The target is the bacterial flagellar protein FliJ.

Target sequence: MAKFMYKMQNILEIKYKLENQAKTNYANARAKLNEEQAKLRALLEKQMCYENKMRSLMSSRLDIIEIKVCKSAIEKTKSDIKHQILQTSVAERNLEQARIKLYEVMNDRKIHEKLKENAFEDFMKELNAQESKEIDELVSYTYGKAR

Starting minibinder sequence: SGGGRGERERRKRRKLRLLRKFYKLLQMFEALLIRLIRRLKEELAAQLAQAKSPAERARIIADIGGDIAILEQALRDNQEMMRRVQEKMAATAS

In silico complex, binder last:
């Protein structure tokens, strides 16, 4: 007769695997947010540099061509910053989603552990005390009761 | 005699209490299995969306798909036992 392989530990191992995947996904989302934040900081520094250069060009006798090139760079940098803010916001949202997923998986695993350790063990103590052969056979069939 | 009948009724009530408790445990396990299967299916879809090669897709399907198959069989076994316990409760109550 094939045992009905309802093994609590095998199911828990699958839940630990999911929890570890969620931990990795959370760590990756944190790294991605840090990357996008670094890109944004670099663009803000670039903007400051071009704005300082424009102030210098405007305070001296400089070629109008240099002023036009700097103005174009400022406008491109503003556009790049606008795009990067959106990318950083996406990374923030993805991190929050990864945090929520990790919390849910951890709680679900903890509930399973409590069910195994507390509810099932208490039932087995009551079953043994009652000495019900019929129920004992049902439980043994379901869980492959050893010994 | 009332003594023999009273003892039989106490035995019947204890048996029904145990069967209901076992059924409740099976219901809790069923809920855990259903949620876990759903999560694995979501994870499979997410990893396939990120896969870069046919070889990577095949590895993901074999790994997560294998876990889903194990859990789906466990769910079927749990649901079958729930039916058997319900039948025993009805027979005991009659």
């Amino acid at each position: 007769m094939a045992k009905f392989m309802y093994k609590m530990q095998n199911i828990l191992e699958i839940k630990y695997k999911l929890e570890n995947q969620a931990k990795t996904n959370y760590a990756n989302a944190r790294a991605k947010l840090n990357e996008e934040q670094a890109k944004l900081r670099a663009l803000l520094e670039k903007q400051m540099c071009y704005e300082n250069k424009m102030r210098s060009l405007m305070s001296s006798r400089l070629d109008i061509i240099e002023i036009k090139v700097c103005k174009s760079a400022i406008e491109k940098t503003k556009s790049d910053i606008k795009h990067q803010i959106l990318q950083t916001s996406v990374a923030e949202r993805n991190l929050e989603q990864a945090r929520i997923k990790l919390y849910e998986v951890m709680n679900d695993r903890k509930i399973h552990e409590k069910l195994k350790e507390n509810a099932f063990e208490d039932f087995m103590k009551e079953l043994n005390a009652q000495e019900s052969k019929e129920i004992d056979e049902l439980v043994s069939y379901t869980y492959g009761k050893a010994r | 005699s009332g003594g023999g009948r009273g003892e039989r009724e106490r035995r019947k009530r204890r048996k029904l209490r145990l069967l209901r408790k076992f059924y409740k445990l099976l219901q809790m396990f069923e809920a855990l299995l259903i949620r876990l299967i759903r999560r694995l299916k979501e994870e499979l879809a997410a990893q396939l969306a990120q896969a870069k090669s046919p070889a990577e897709r095949a590895r993901i399907i074999a790994d997560i798909g294998g876990d889903i198959a194990i859990l789906e069989q466990a769910l079927r076994d749990n649901q079958e036992m729930m039916r058997r316990v319900q039948e025993k409760m009805a027979a005991t109550a009659s």

All structures and binding effects described here are computational predictions, not measurements.

The first mutant carries R39Q in helix 1 of the binder, where Arg39 forms a salt bridge with target Asp108. Predicted affinity is higher than for the starting design. Gln39 holds Asp108 through a hydrogen bond and also rests against target Leu18, so the shorter, neutral side chain may better suit a site that is part polar and part hydrophobic. This mutant becomes the reference, the best design so far, on which further changes are made and judged.

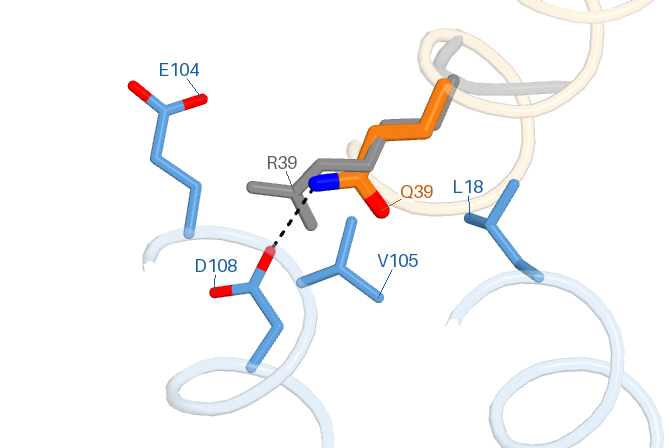
R39Q with target Leu18, Glu104, Val105 and Asp108, showing the old side chain in gray, the new one in orange and the target residues in blue. Throughout, dashed lines are the polar contacts of just the one model drawn; a bond that most other predictions lack is treated as absent in the text.

L18E replaces the binder's own Leu18, a helix 1 residue that lies among target Phe123, Glu126, Leu127, Gln130 and Ile135. The change is predicted to destabilize the complex greatly. Glu18 touches target Leu127 and Glu131 but loses Phe123 and Ile135, and its carboxylate sits close to that of Glu126. Lost hydrophobic contact and charge repulsion probably both contribute, and the leucine is retained.

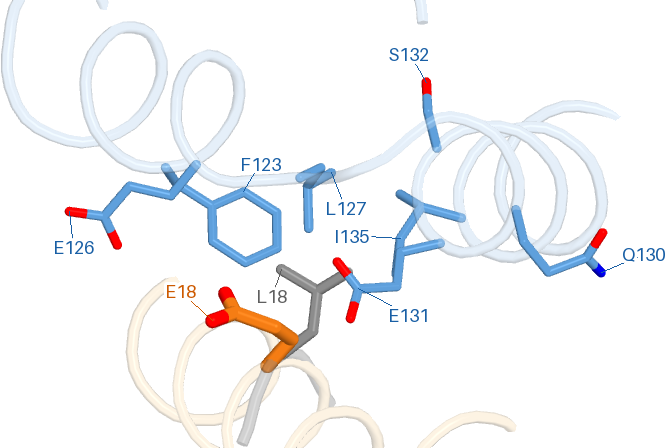
L18E with surrounding target residues, including Phe123, Glu126, Leu127 and Ile135.

In helix 2, D67A alters an aspartate that lies against target Ile14 and pairs with target Lys17. This mutant is a much poorer predicted binder than the reference. Ala67 hardly reaches Ile14 and cannot form a salt bridge, and the one between binder Asp63 and Lys17 disappears too. Asp67, which stays, appears to anchor an acidic patch against this lysine.

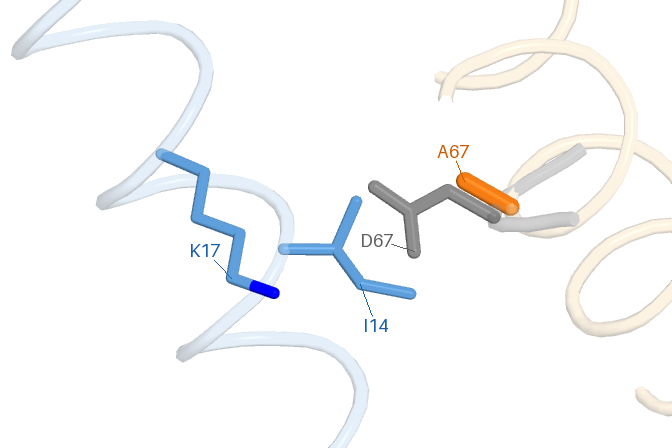
D67A beside target Ile14 and Lys17.

Binder Asp77, further along helix 2, only grazes target Thr142 and Tyr143. D77L leaves predicted affinity about the same and is not kept. Leu77 meets target Phe4, Tyr141 and Thr142, while binder Phe22 and Phe29 exchange some of their partners for others. The gains and losses may cancel.

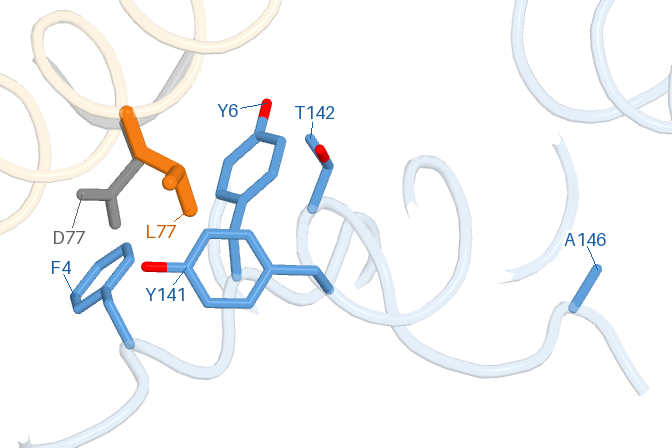
D77L with target Phe4, Tyr6, Tyr141, Thr142 and Ala146.

R14S shortens a helix 1 arginine that leans on target Gln130. The change is predicted to be harmless but brings no gain, so the reference stands. Ser14 forms a hydrogen bond with the same glutamine, suggesting that neither the length nor the charge of arginine is needed here.

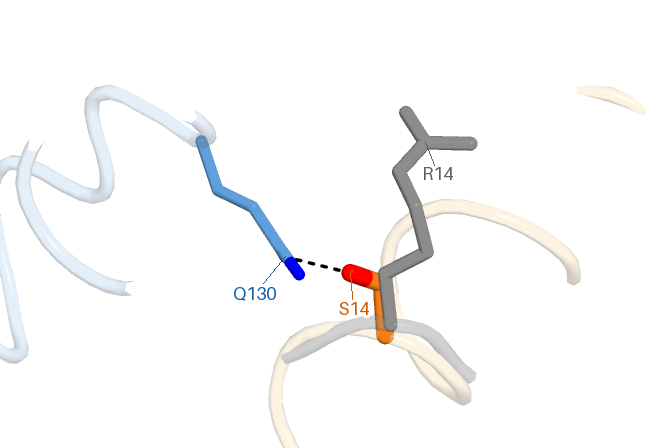
R14S next to target Gln130.

R14T puts a small, branched residue in place of the same arginine beside target Gln130. Predicted affinity is essentially unchanged, and Arg14 remains. Thr14 preserves the contact with Gln130, and a hydrogen bond appears between binder Arg84 and target Tyr141 without evident benefit.

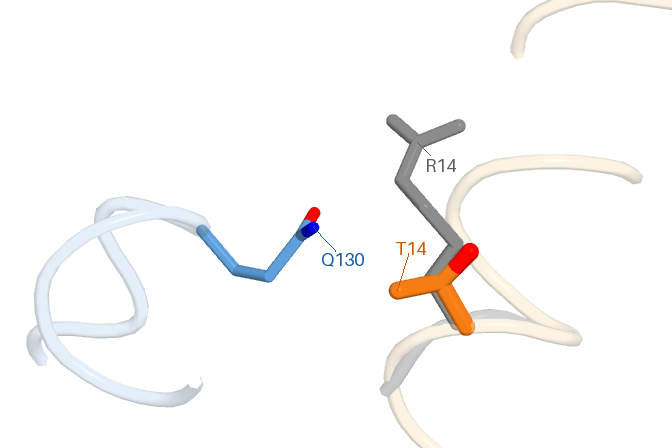
R14T next to target Gln130.

The double mutant R14L+M28K changes two helix 1 residues, Arg14 at target Gln130 and Met28 at target Leu115. It is neither a better nor a poorer predicted binder and is set aside. Both new residues keep the old partners. The methylene groups of Lys28 can plausibly stand in for methionine against Leu115.

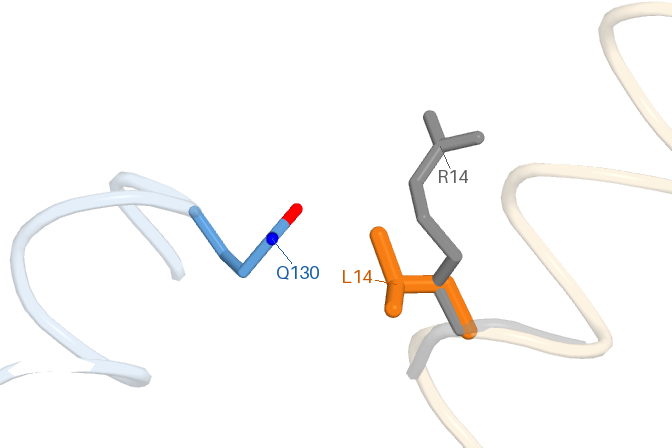
R14L next to target Gln130.

L26V trims a helix 1 leucine that is in only marginal contact with target Tyr143. It is expected neither to help nor to hurt, and Leu26 stays. Val26 just brushes target Phe120 and Tyr143, so there was probably little contact for the smaller residue to lose.

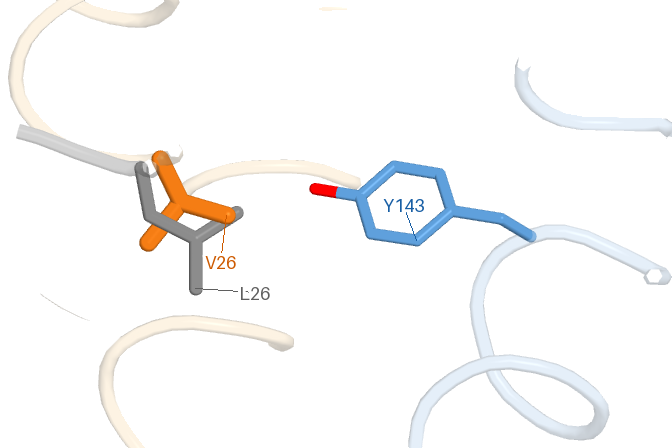
L26V near target Tyr143.

N78L replaces a helix 2 asparagine that also lies just within reach of target Tyr143. Predicted affinity matches that of the reference, which is retained. Leu78 makes no lasting contact with the target, and its added hydrophobic surface presumably goes unused.

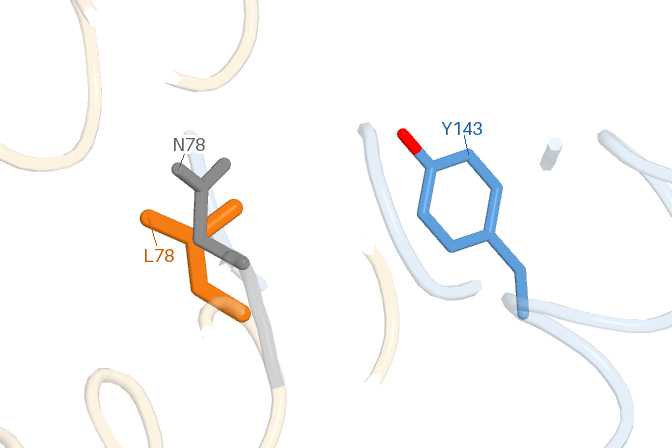
N78L near target Tyr143.

M28L+M81L exchanges a methionine in each binder helix. Met28 touches target Leu115, and Met81 sits among target Leu138, Val139, Thr142 and Tyr143. The pair is predicted to be harmless, with no advantage, and is not carried forward. Leu28 still meets Leu115, and Leu81 retains Leu138, Thr142 and Tyr143, consistent with one aliphatic side chain substituting for another of similar size.

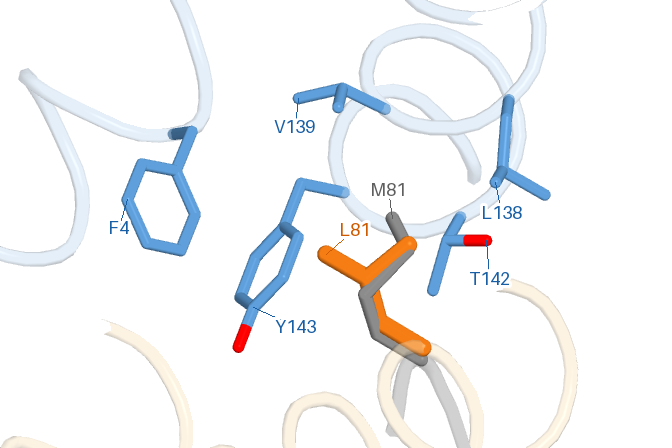
M81L with target Phe4, Leu138, Val139, Thr142 and Tyr143.

R14N introduces a short amide where binder Arg14 contacts target Gln130. The predicted stability of the complex hardly moves, and the reference stands. Asn14 scarcely reaches the glutamine. Together with the serine, threonine and leucine mutants, this suggests that the contact contributes little.

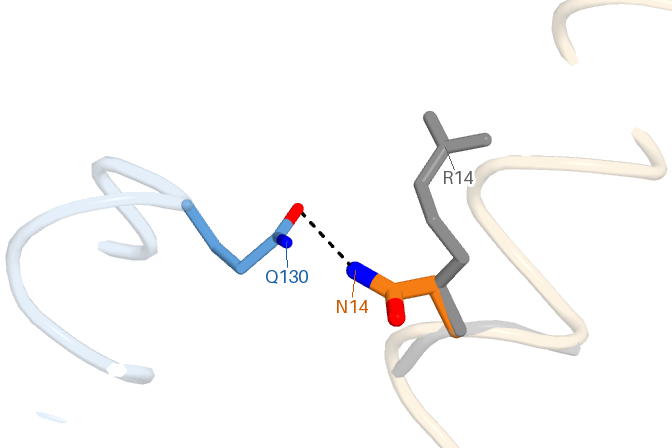
R14N next to target Gln130.

In helix 1, Q47H replaces a glutamine that is hydrogen bonded to target Gln21. Predicted affinity is lower, so Gln47 is kept. His47 also bonds to Gln21, but binder Gln39 loses contact with target Leu18, and binder Glu43 with both Leu18 and Gln21. The rigid ring may preserve its own bond at the expense of the packing nearby.

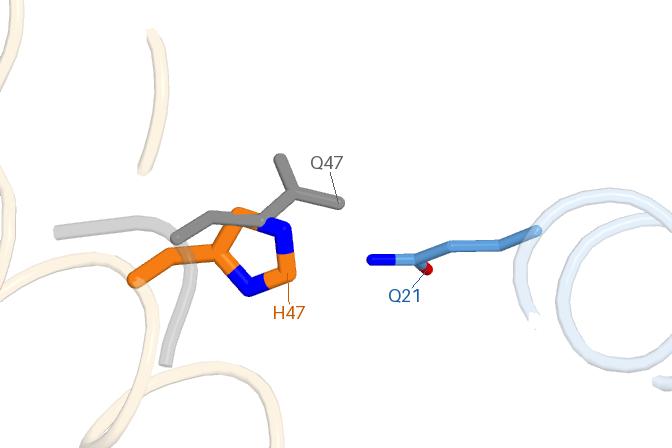
Q47H beside target Gln21.

K15L+M81L combines changes in both helices. Binder Lys15 forms a salt bridge with target Glu134, while Met81 contacts target Leu138, Val139, Thr142 and Tyr143. The combination is predicted to stabilize the complex and becomes the reference, with R39Q retained. Leu15 lies against Glu134 without the charge pairing, and Leu81 keeps Leu138, Val139 and Thr142. Elsewhere, binder Phe22 gains target Met1 and Ile135, and binder Arg38 pairs with target Glu104, so the binder may settle more favorably as a whole. M81L brought no gain alongside M28L, which hints at a role for K15L, but neither change is tested alone.

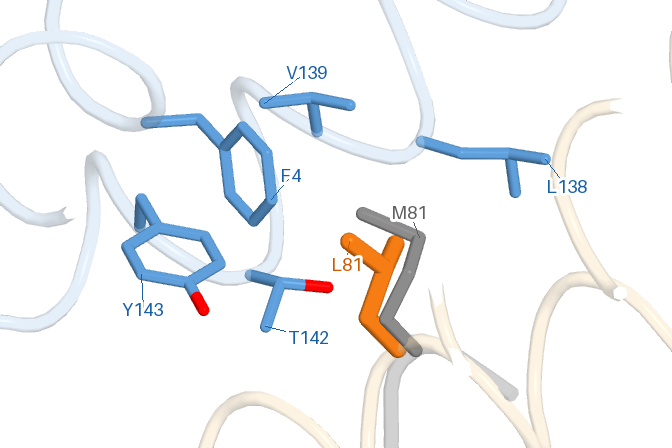
M81L, from K15L+M81L, with target Phe4, Leu138, Val139, Thr142 and Tyr143.

L36Y+L81F places aromatic rings at binder Leu36, which touches target Lys15, and Leu81, which touches target Leu138, Val139 and Thr142. The mutant is a poorer predicted binder, and both leucines stay. Tyr36 contacts target Ile11, Lys15 and His112, with a hydrogen bond to the histidine. Phe81 trades Leu138 and Val139 for target Phe4 and Tyr143, and its helix 2 neighbors Asp77, Glu80 and Lys88 lose contacts. The added bulk may disturb the fit of that helix, although the effect cannot be assigned to either ring.

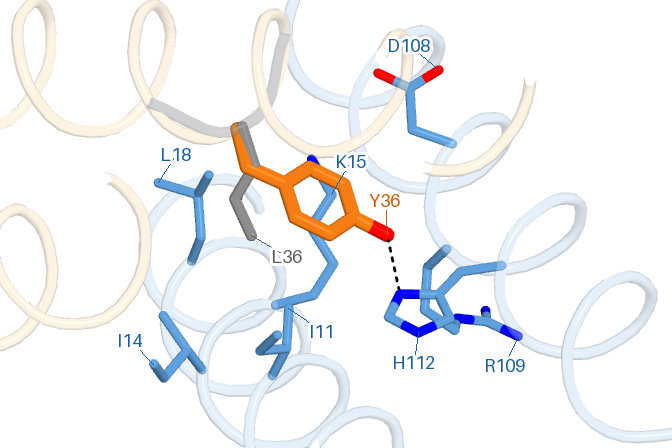
L36Y with nearby target residues, including Ile11, Lys15, Asp108 and His112.

E80Y changes a helix 2 glutamate that rests on target Thr142. Predicted affinity stays level, and the change is not adopted. Tyr80 reaches target Tyr141 as well as Thr142, and binder Asp77 gains a salt bridge with target Lys7. The contacts do not explain why these additions bring no benefit.

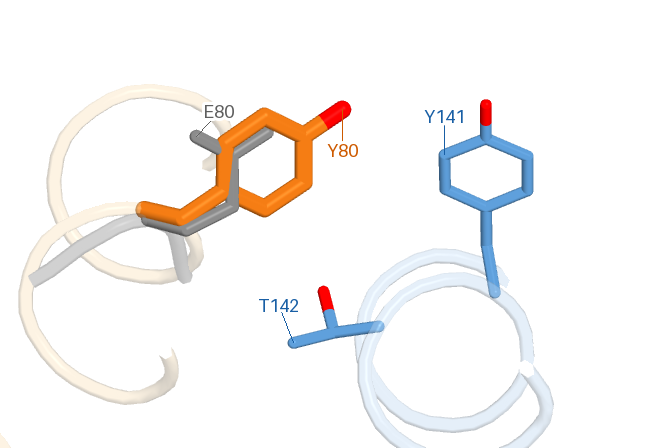
E80Y with target Tyr141 and Thr142.

L19E+F22K alters neighboring turns of helix 1. Binder Leu19 contacts target Ile135, and Phe22 is surrounded by target Met1, Phe120, Phe123, Ile135 and Val139. The pair is expected to hurt binding severely and is rejected. The mutant cannot be placed reliably on the target, so its new contacts are unknown. Forcing charges against a hydrophobic surface is the likely cause, though the share of each change is unresolved.

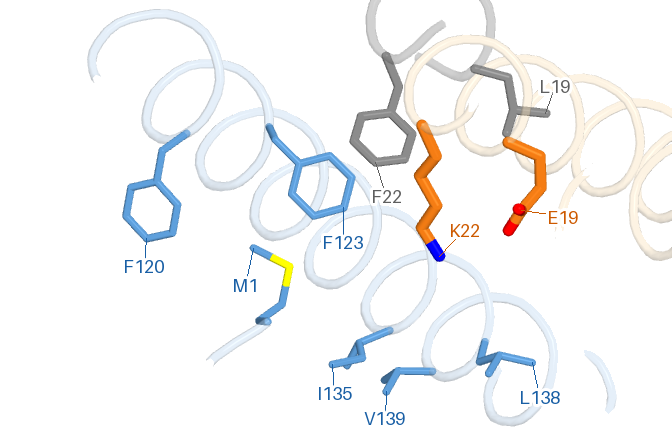
L19E+F22K with target Met1, Phe120, Phe123, Ile135, Leu138 and Val139.

L40M lengthens a helix 1 side chain that sits against target Leu18. The change is predicted to be neutral, and Leu40 remains. Met40 keeps that contact and extends to target Ile14, a gain perhaps offset by the cost of ordering a more flexible side chain.

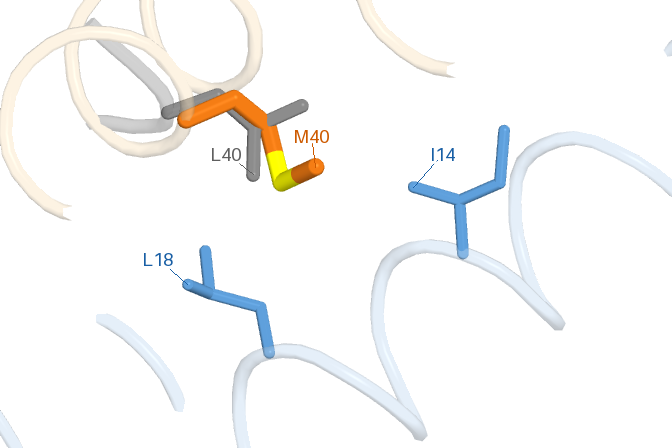
L40M with target Ile14 and Leu18.

L71A shortens a helix 2 residue that contacts target Ile11 and Ile14. Predicted affinity is higher, and the mutant becomes the reference. Ala71 only skims Ile11, but binder Leu36 and Leu40 now reach Ile14. Binder Phe29 also exchanges target Leu115 for His112, and Gln39 loses its contact with target Leu18. Removing bulk from helix 2 may allow helix 1 to fit more closely against Ile14.

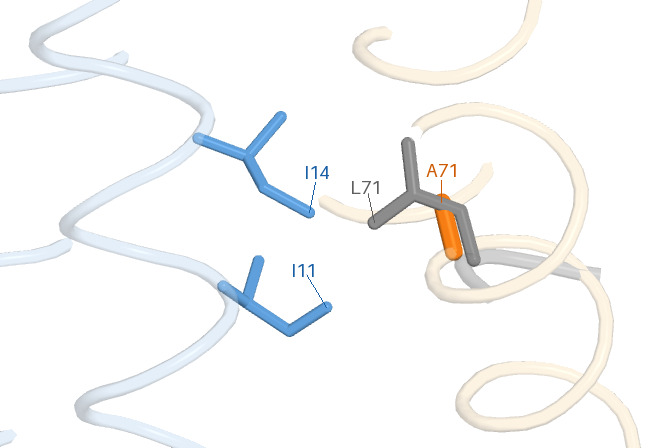
L71A with target Ile11 and Ile14.

The best design overall carries K15L+R39Q+L71A+M81L. It is a far better predicted binder than the starting design, and its interface is modelled with confidence.

Final sequence: SGGGRGERERRKRRLLRLLRKFYKLLQMFEALLIRLIRQLKEELAAQLAQAKSPAERARIIADIGGDIAIAEQALRDNQELMRRVQEKMAATAS

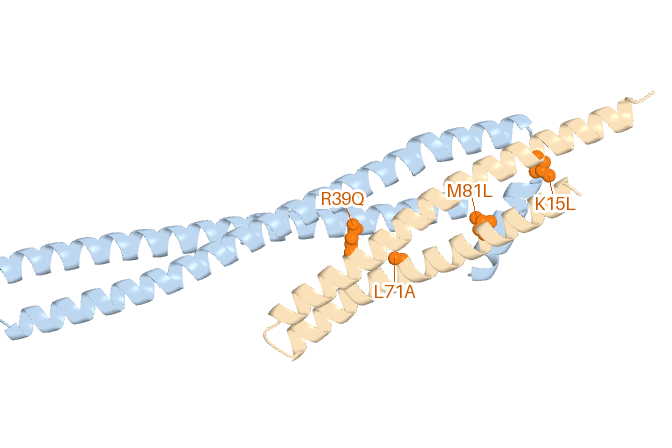
The whole final complex, with the target in pale blue, the binder in pale orange and the side chains of K15L+R39Q+L71A+M81L as orange spheres.

Against FliJ, the predictions favor a binder with a long hydrophobic face on helix 1. Binder Leu18, Leu19, Phe22 and Leu25 cover the target patch around Phe120, Phe123, Ile135 and Val139, and binder Phe29, Leu33, Leu36 and Leu40 continue across target Met8, Ile11, Ile14 and Leu18. Polar partners complete the site. Binder Asp67, supported by Asp63, supplies negative charge for target Lys17, while glutamine is preferred to arginine at position 39, facing target Asp108, and to histidine at position 47, facing target Gln21. The predictions also favor a small residue at binder position 71 and, as a pair, leucines at 15 and 81.

Binder positions 14, 26, 28, 40, 77, 78 and 80 tolerate the changes tried without predicted gain, even where contacts are added. The predictions argue most strongly against an acid at binder position 18, charges at 19 and 22 together, and removal of the carboxylate at 67. To a lesser degree, they also disfavor replacing the leucines at both 36 and 81 with aromatic rings.